Student: What surface does this antibody Fv cover on its target, a peptidylprolyl isomerase? Here are the sequences.

Target: MGVTVKSQQPGDGSTYPKPGDKVTMHYTGTLENGKKFDSSVDRGQPFAVTIGVGQVIKGWDEGVPQMSLGEKAKLTISGDYAYGDRGYPGLIPPNATLIFDVHLLSVNVRSTRQALNIADSTGKEGCLDCSNG

Starting binder: VH: QVQLVQSGAEVKKPGSSVKVSCKASGYTFSDTGFHWVRQAPGQGLEWMGEIYAPEGTADYNQRFKGRVTITADESTSTAYMELSSLRSEDTAVYYCARASEQSLFVIGIWGQGTLVTVSS VL: DIVMTQTPLSLSVTPGQPASISCRSSQSLDRRLPHNALHWYLQKPGQSPQLLIYEVENRASGVPDRFSGSGSGTDFTLKISRVEAEDVGVYYCMQNSEFPFTFGQGTKLEIK

Here is the predicted structure of the unmutated complex.
């Protein structure tokens, strides 16, 4: 199947990354057996990338846009959406399924704090017909 | 707080071998990869290989095919690089380097370097 | 092997002025993320290399915010917004997208 996104903590429910957006996030990646292979949390520095344009593994390009600003989610990514047949020798086996805990921290210049402010204004920002009321 | 201390400088003859040690102190040896990188006099950096100590798996730059062996001894917190069939162009400073605890992909901490001089 | 090409190879900068160093890879480094495969190192005179910028944009611990990195695909840039005397040394980009890992040729930064 590619990527499954399971929310662990909701985000603002309204700000979703689009192709070409710059996002920052914290993540921890593990193999199915629980072996950690990478973590931005361990580095103490959020990871920044342009999403949806082929800079990341396919599982992230398709999974991260399903998360709203501030969300924490578990992404389960099949090998063909990750490092594929080659893997990364010595660290990620061929065709390995990867599990990422991801916390989406910003979309473009918006941050988790700004997302909470947007969420507190509640409900109507994505409503196309709301401007008529 | 992780420190990498390498063995001392060596002078070798062509055709011989050298084994450089790299002792890690600080947190856990098993959570890191070790890299070996060399720098010939006046030249740039050349990656030789890597070992991920928990699995004992080593990956090598094919340029050194069959001449380099990288190992680790967890009981002594020491990584080793052995280069055989030495040539004069192997004269270089040899660095060990450790992957960051936050990312096993990223070289973050370097030893002081070990000069190996190969001359007849 | 992926060839990493740095420009310029030598740079002389008046203190307080900006500097920019380009690194170009012979192959795209995309699709290796979240493992960002481009890093920058500084080797000060007489010292071991030290990590400066990792994964394109992230400053290593203790690195001043006047250093920044950017780029994607095959084109990457290290910028120093205001060069100081302590910045002298040789700057290397390095890719770890695939084995063997490879460094650029180095850019020597000098003051004046």
């Amino acid at each position: 199947m590619g990527v499954t996104v399971k929310s662990q903590q909701p985000g603002d429910g309204s700000t979703y990354p689009k192709p070409g957006d710059k996002v920052t996030m914290h993540y921890t990646g593990t193999l199915e057996n629980g072996k950690k292979f990478d973590s931005s949390v361990d580095r103490g520095q959020p990871f920044a990338v342009t999403i949806g344009v082929g800079q990341v593994i396919k599982g992230w390009d398709e999974g991260v846009p399903q998360m709203s600003l501030g969300e924490k989610a578990k992404l389960t990514i099949s090998g063909d959406y990750a490092y594929g047949d080659r893997g990364y020798p010595g660290l990620i086996p061929p065709n390995a399924t990867l599990i990422f805990d991801v916390h989406l921290l910003s979309v473009n210049v918006r941050s988790t704090r700004q997302a909470l402010n947007i969420a507190d204004s509640t409900g109507k920002e994505g409503c196309l017909d709301c401007s008529n009321g | 707080q992780v420190q990498l201390v390498q063995s001392g400088a060596e002078v070798k003859k062509p055709g011989s071998s050298v084994k450089v040690s790299c002792k890690a102190s600080g947190y856990t040896f098993s959570d890191t990869g070790f890299h070996w990188v060399r720098q010939a006099p006046g030249q740039g950096l050349e990656w030789m290989g890597e070992i991920y100590a928990p699995e004992g798996t080593a990956d090598y730059n094919q340029r050194f095919k069959g001449r380099v062996t990288i190992t680790a001894d967890e009981s002594t917190s020491t990584a080793y690089m052995e280069l055989s069939s030495l040539r004069s162009e192997d004269t270089a400073v040899y660095y060990c380097a450790r992957a960051s605890e936050q990312s096993l992909f990223v070289i973050g901490i370097w030893g002081q370097g070990t000069l190996v001089t190969v001359s007849s | 092997d992926i060839v990493m090409t740095q420009t310029p190879l030598s740079l002389s900068v008046t203190p307080g002025q900006p500097a920019s160093i380009s690194c170009r890879s012979s192959q795209s480094l995309d699709r290796r993320l979240p493992h960002n495969a481009l890093h920058w190192y500084l080797q000060k005179p007489g010292q071991s290399p030290q990590l400066l910028i990792y994964e394109v944009e992230n400053r290593a611990s203790g690195v001043p915010d006047r250093f920044s990195g950017s780029g994607s695909g095959t084109d990457f840039t290290l910028k120093i917004s205001r060069v100081e005397a302590e910045d002298v040394g040789v700057y290397y980009c390095m890719q770890n997208s695939e084995f063997p890992f490879t460094f650029g040729q180095g850019t020597k930064l000098e003051i004046k």

Tutor: The site combines strands, short helical stretches and loops, with aromatic and aliphatic side chains among charged ones. All structures and outcomes here are computed predictions, without experimental confirmation. Numbering runs sequentially along each chain, not by an antibody scheme. Binder residues are marked heavy or light, and unmarked ones are the target's. Each mutant is built on, and compared with, the best design so far, the incumbent.

Student: Is heavy E101->Y + light L33->Y, in CDR-H3 and CDR-L1, likely to gain or lose affinity?

Tutor: The starting binder cannot be placed reliably, so the old contacts are unknown. The mutant is predicted to lose affinity and is dropped. Its placement is also uncertain, leaving no structural explanation.

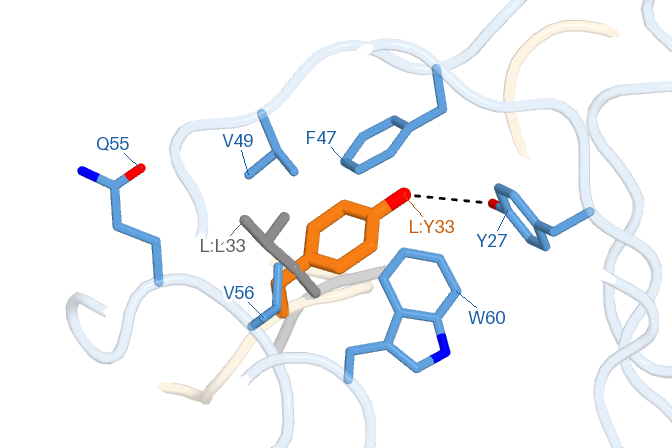
Light L33->Y is shown near F47, Q55 and V56, with the old side chain gray, the new one orange and target residues blue. In every panel, a dashed line is a polar contact in that particular model; a bond that most other predictions lack is treated as absent in the text.

Student: Does heavy L104->I, in CDR-H3, disrupt association?

Tutor: Yes, association is predicted to suffer, so leucine stays. Isoleucine moves the branch closer to the backbone, but with neither design reliably positioned, contacts cannot say why that matters.

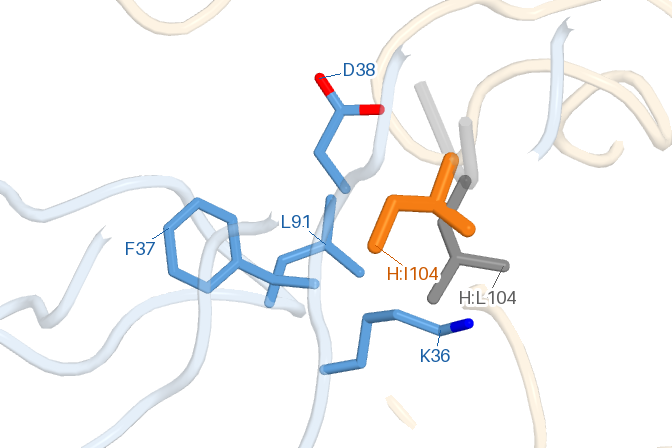
Heavy L104->I is shown with K36, F37, D38 and L91.

Student: What does light N58->Y, in CDR-L2, do to binding?

Tutor: Nothing notable; predicted binding holds steady. Neither residue has dependable contacts, and the starting design remains the incumbent.

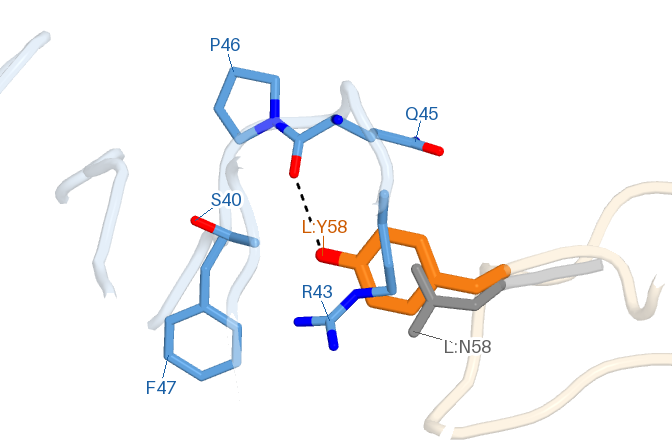
Light N58->Y appears near R43, Q45 and F47, with the old binder laid onto the new pose.

Student: Should I worry about heavy Q102->E + light N96->R, in CDR-H3 and CDR-L3, where the old contacts are also unknown?

Tutor: No, binding is predicted to improve, and both are carried forward. The binder now takes a definite position. Light R96 hydrogen-bonds to the P89 backbone and lies against L91, while heavy E102 grazes R43. Arginine's long stem and hydrogen-donating tip plausibly suit that loop, though neither mutation is tested alone.

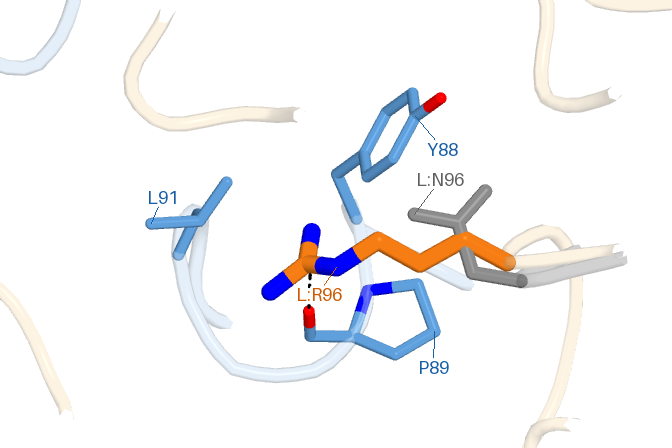
Light N96->R appears near Y88, P89 and L91, with the old binder laid onto the new pose.

Student: With heavy E50->M + light N36->P, would the complex be more or less stable?

Tutor: Heavy E50 in CDR-H2 brushes G90, and light N36 in CDR-L1 brushes Y88. The modelled complex is less stable, so the pair is dropped. Both faint contacts persist and light H35 gains a hydrogen bond to Y27, but heavy Y52 loses its packing with K35, as do heavy L104 and heavy F105 with F37. Those losses may outweigh the new bond.

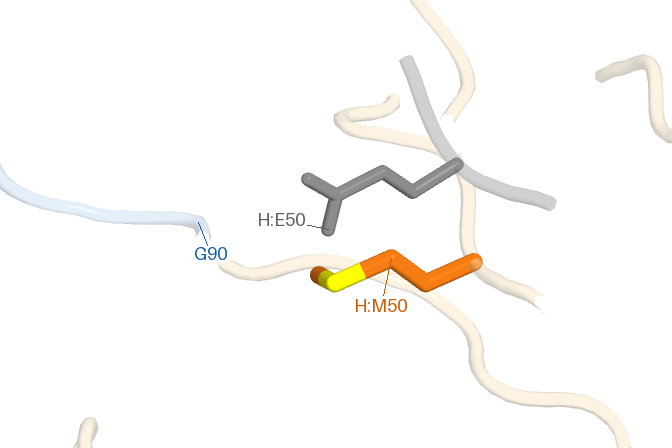
Heavy E50->M is shown with G90.

Student: Light P34 in CDR-L1 rests against F47. What is the predicted binding consequence of light P34->Y?

Tutor: Decline, and a large one. The binder no longer has a reliable placement. Proline may both shape the loop and fit a space too small for tyrosine, and it stays.

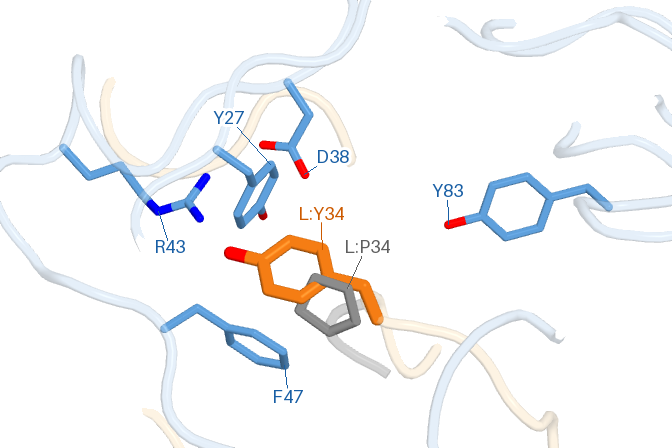
Light P34->Y appears near Y27, D38 and F47, with the mutant laid onto the earlier pose.

Student: Assess whether light L33->W is likely to gain or lose affinity.

Tutor: Light L33 lies against Q55, and their backbones share a hydrogen bond. The mutant is expected to lose affinity and is set aside. Tryptophan only skims Q55, V56, I57 and Y83, and the bond disappears. Its bulk probably displaces the backbone without finding a snug fit in return.

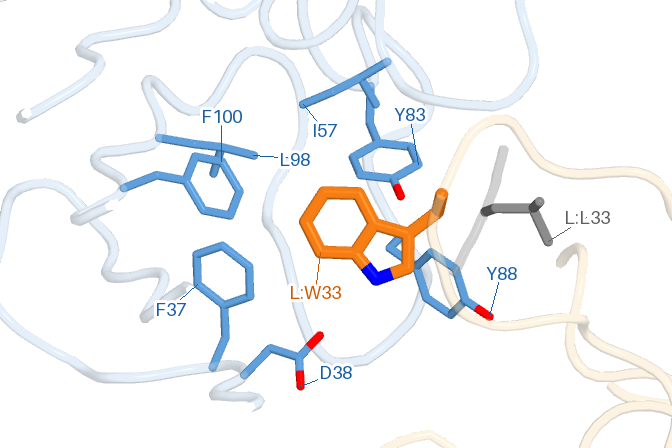
Light L33->W is shown with F37, I57, Y83 and Y88.

Student: Does light R32->S disrupt association?

Tutor: This CDR-L1 arginine leans on V56 and I57 and hydrogen-bonds to the A82 backbone. Yes, predicted association weakens, and the incumbent stands. Serine keeps only the I57 contact, while light R96 loses its bond to P89. Serine seems too short to cover this hydrophobic patch.

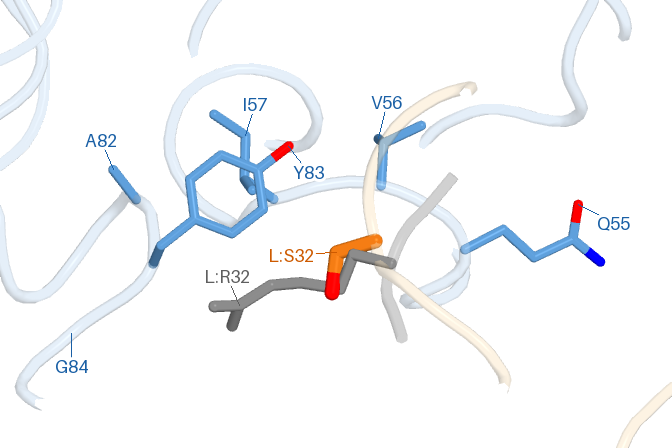
Light R32->S is shown with V56, I57 and A82.

Student: What does light R32->Y do to binding, starting from those same contacts?

Tutor: It greatly strengthens predicted binding and joins the incumbent. Tyrosine gives up the A82 bond but presses against V56, I57 and now Y83. Taken with serine's result, this suggests that covering the patch with a broad, largely nonpolar side chain matters more than keeping that bond or a positive charge.

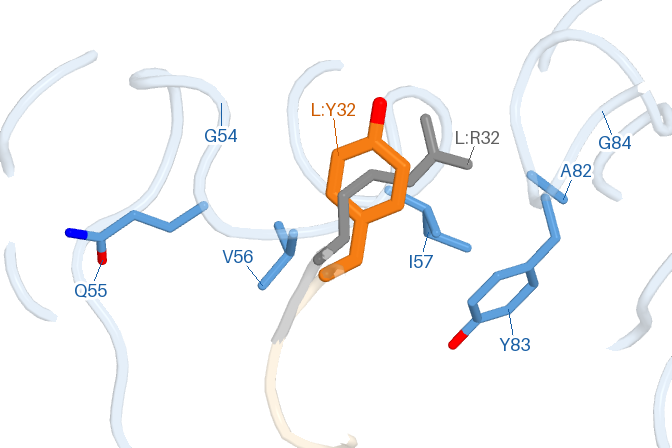
Light R32->Y is shown with V56, I57, A82 and Y83.

Student: Light S97 in CDR-L3 hydrogen-bonds to R86. Should I worry about light S97->W?

Tutor: Yes, binding is predicted to worsen sharply, so serine stays. Tryptophan loses that bond and makes only glancing contact with P89. A small hydroxyl can accept a hydrogen bond from arginine, a job the bulky indole seems unable to take over.

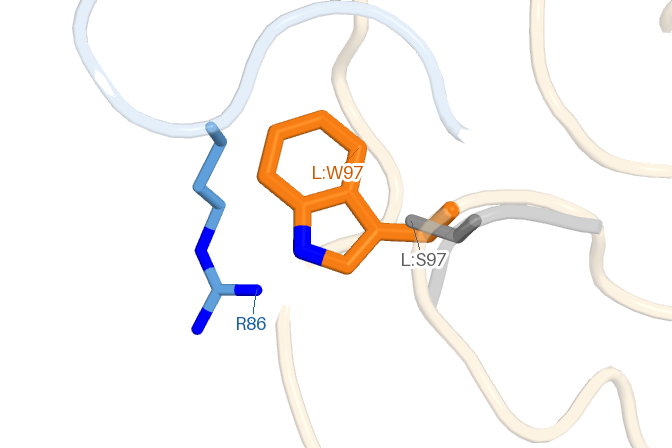
Light S97->W is shown with R86.

Student: Would heavy E55->D + light R31->E + light P34->N + light H35->G make the complex more or less stable?

Tutor: Heavy E55 in CDR-H2 just reaches the target's N33. Light R31 bonds to the G87 backbone and rests on Y88, though close to the like-charged R86. Light P34 meets F47, and light H35 has packing and hydrogen bonds with both D38 and Y88. The modelled complex is far less stable, and the mutant is discarded. Its placement becomes uncertain. Stripping so much from CDR-L1 probably outweighs any relief of charge repulsion, but the blame cannot be divided.

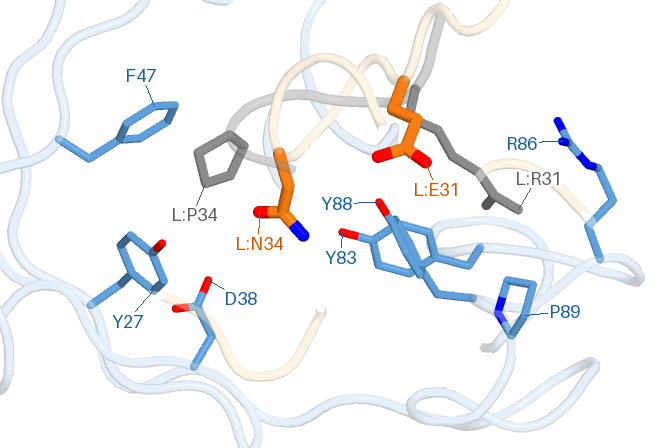
Light P34->N + light R31->E appear near F47, R86 and Y88, with the mutant laid onto the earlier pose.

Student: Heavy G33 in CDR-H1 has no consistent target contact. Give me a verdict on the predicted effect of heavy G33->N on binding.

Tutor: Improvement. Asparagine hydrogen-bonds to the G90 backbone and is kept. Its amide apparently spans a gap that glycine, lacking a side chain, leaves open.

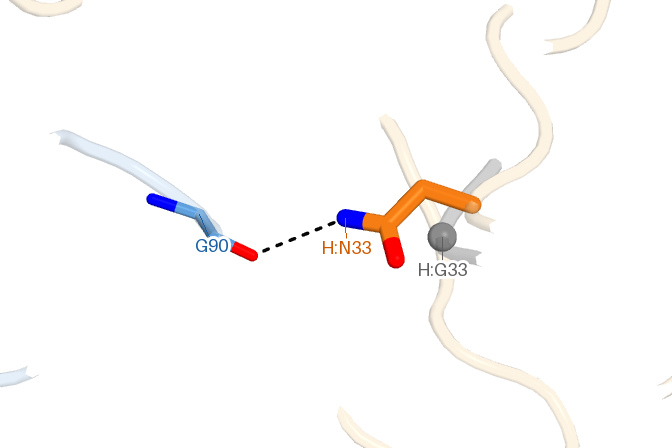
Heavy G33->N is shown with G90.

Student: Is heavy E50->K + light Y32->F + light L33->R + light F99->Y likely to gain or lose affinity?

Tutor: Heavy E50 grazes G90, light Y32 covers V56, I57 and Y83, light L33 holds Q55, and light F99 in CDR-L3 sits against P89. A large loss is predicted, so none is kept. Heavy K50 still grazes G90, light R33 retains the Q55 backbone bond and meets F47, and light Y99 adds a bond to the G90 backbone. However, light F32 lacks the Y83 contact, and light R96 comes away from L91. Lost packing may outweigh the additions, although no single cause is isolated.

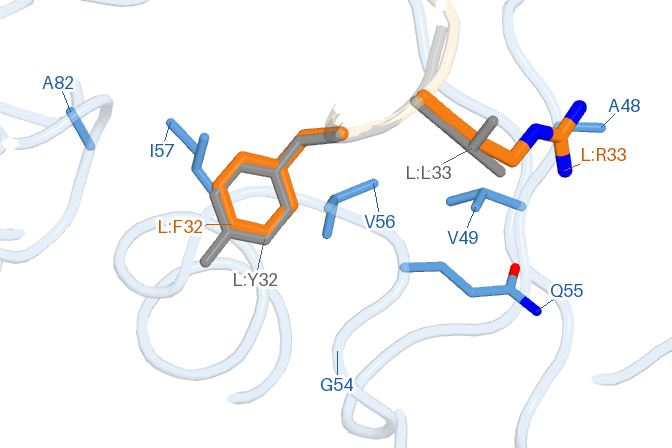
Light Y32->F + light L33->R are shown with Q55, V56 and I57.

Student: Does heavy T32->Y + heavy P54->G + heavy T57->S + light E98->Q disrupt association?

Tutor: The heavy positions, in CDR-H1 and CDR-H2, have no lasting target contact, while light E98 in CDR-L3 forms a salt bridge with R86. Yes, predicted association weakens, and the incumbent stands. The new heavy residues remain unengaged, and light Q98 merely brushes P89. Losing the charge pair is a plausible cause, even though heavy L104 gains contact with L91, but altered loop shapes could also contribute.

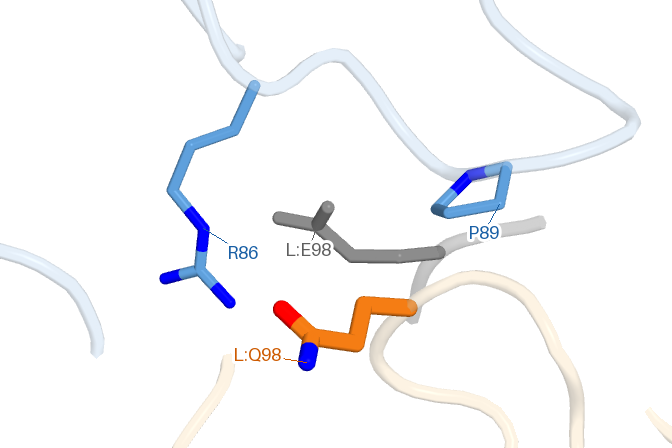
Light E98->Q is shown with R86 and P89.

Student: What does light L33->G do to binding, given leucine's packing and backbone bond with Q55?

Tutor: It greatly weakens predicted binding and is rejected. Glycine scarcely reaches Q55 and V56, the bond is lost, and light Y32 slips off V56. Even a backbone bond can depend on a side chain: leucine probably steadies a loop that glycine loosens and tryptophan crowds.

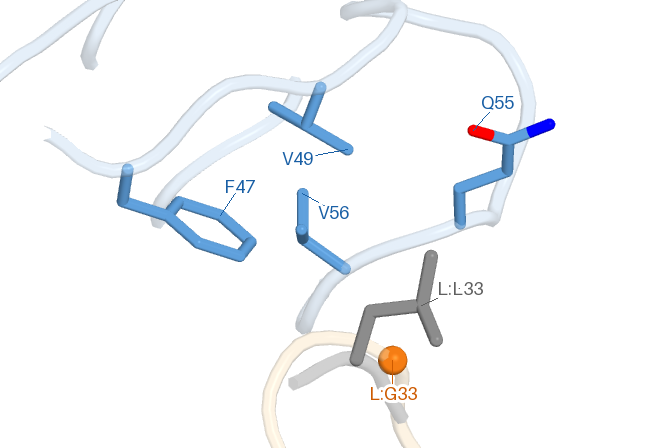
Light L33->G is shown with F47, V49, Q55 and V56.

Student: Should I worry about heavy F34->I + heavy A99->P + heavy S103->N + light A37->P?

Tutor: The heavy residues, in CDR-H1 and CDR-H3, make no persistent target contact, and light A37 in CDR-L1 skims Y88. No, binding is expected to improve, and all four are carried forward. Light P37 still skims Y88, and of the new heavy residues only N103 reaches the target, faintly, at R43. Elsewhere, heavy E102 settles against R43 and heavy L104 against L91. The benefit looks indirect, perhaps through better-positioned loops, and belongs to the set as a whole.

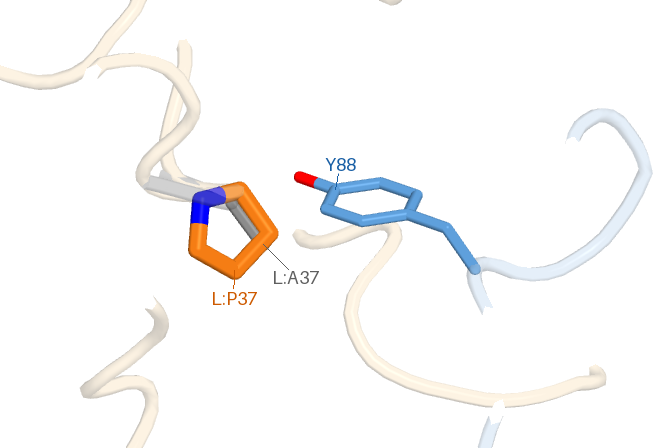
Light A37->P is shown with Y88.

Student: If heavy F105->H + light E98->Q go in, is the complex more or less stable?

Tutor: Heavy F105 in CDR-H3 nestles among F37, D38, Y88 and L91, while light E98 in this incumbent only brushes P89. The modelled complex is far less stable, so the pair is dropped. Histidine retains just L91, and light Q98 still brushes P89. Heavy N103 engages R43 and heavy L104 trades L91 for K36, but the hydrogen bonds from light H35 to Y88 and light S97 to R86 vanish. A smaller, more polar ring probably suits this largely hydrophobic cluster poorly, though light E98->Q appears in an earlier losing mutant too and may share the blame.

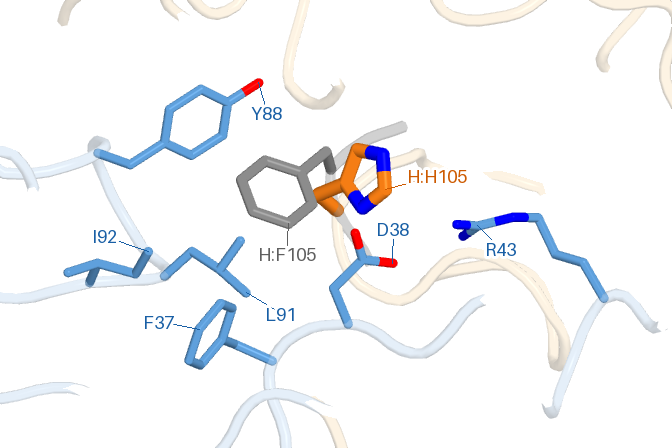
Heavy F105->H is shown with F37, D38, Y88 and L91.

Student: Which design comes out best overall?

Tutor: The one carrying heavy G33->N + heavy F34->I + heavy A99->P + heavy Q102->E + heavy S103->N + light R32->Y + light A37->P + light N96->R. Its interface is confidently modelled, and it is predicted to bind far better than the start.

Its sequence is: VH: QVQLVQSGAEVKKPGSSVKVSCKASGYTFSDTNIHWVRQAPGQGLEWMGEIYAPEGTADYNQRFKGRVTITADESTSTAYMELSSLRSEDTAVYYCARPSEENLFVIGIWGQGTLVTVSS VL: DIVMTQTPLSLSVTPGQPASISCRSSQSLDRYLPHNPLHWYLQKPGQSPQLLIYEVENRASGVPDRFSGSGSGTDFTLKISRVEAEDVGVYYCMQRSEFPFTFGQGTKLEIK

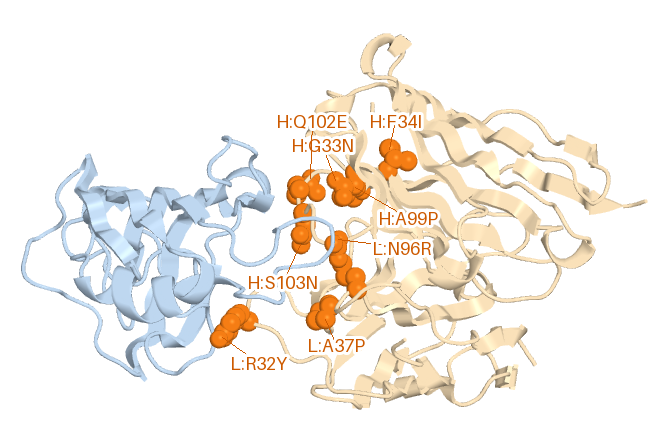
The whole final complex shows the target in pale blue and the binder in pale orange, with side chains that differ from the start as orange spheres.

Student: So what does this target want from a binder?

Tutor: The predictions favor a closely fitted CDR-L1: the broad ring of light Y32 over V56, I57 and Y83, medium-sized light L33 pairing its backbone with Q55, and compact light P34 against F47. Light R31 and light H35 add hydrogen bonds and contact with Y88, though neither is tested alone.

Along the target loop from R86 to L91, they favor polar groups with the reach to hydrogen-bond: light S97 to R86, light R96 to the P89 backbone and heavy N33 to the G90 backbone. Nonpolar side chains surround these, with light F99 and light F101 on P89, and heavy L104 and heavy F105 on F37 and L91. Heavy Y52 meets K35, and heavy E102 meets D42 and R43.

They disfavor bulky rings at light 33, 34 and 97, tiny residues at light 32 and 33, and probably a polar ring at heavy 105. Above all, they favor new hydrogen bonds that leave the existing hydrophobic packing intact.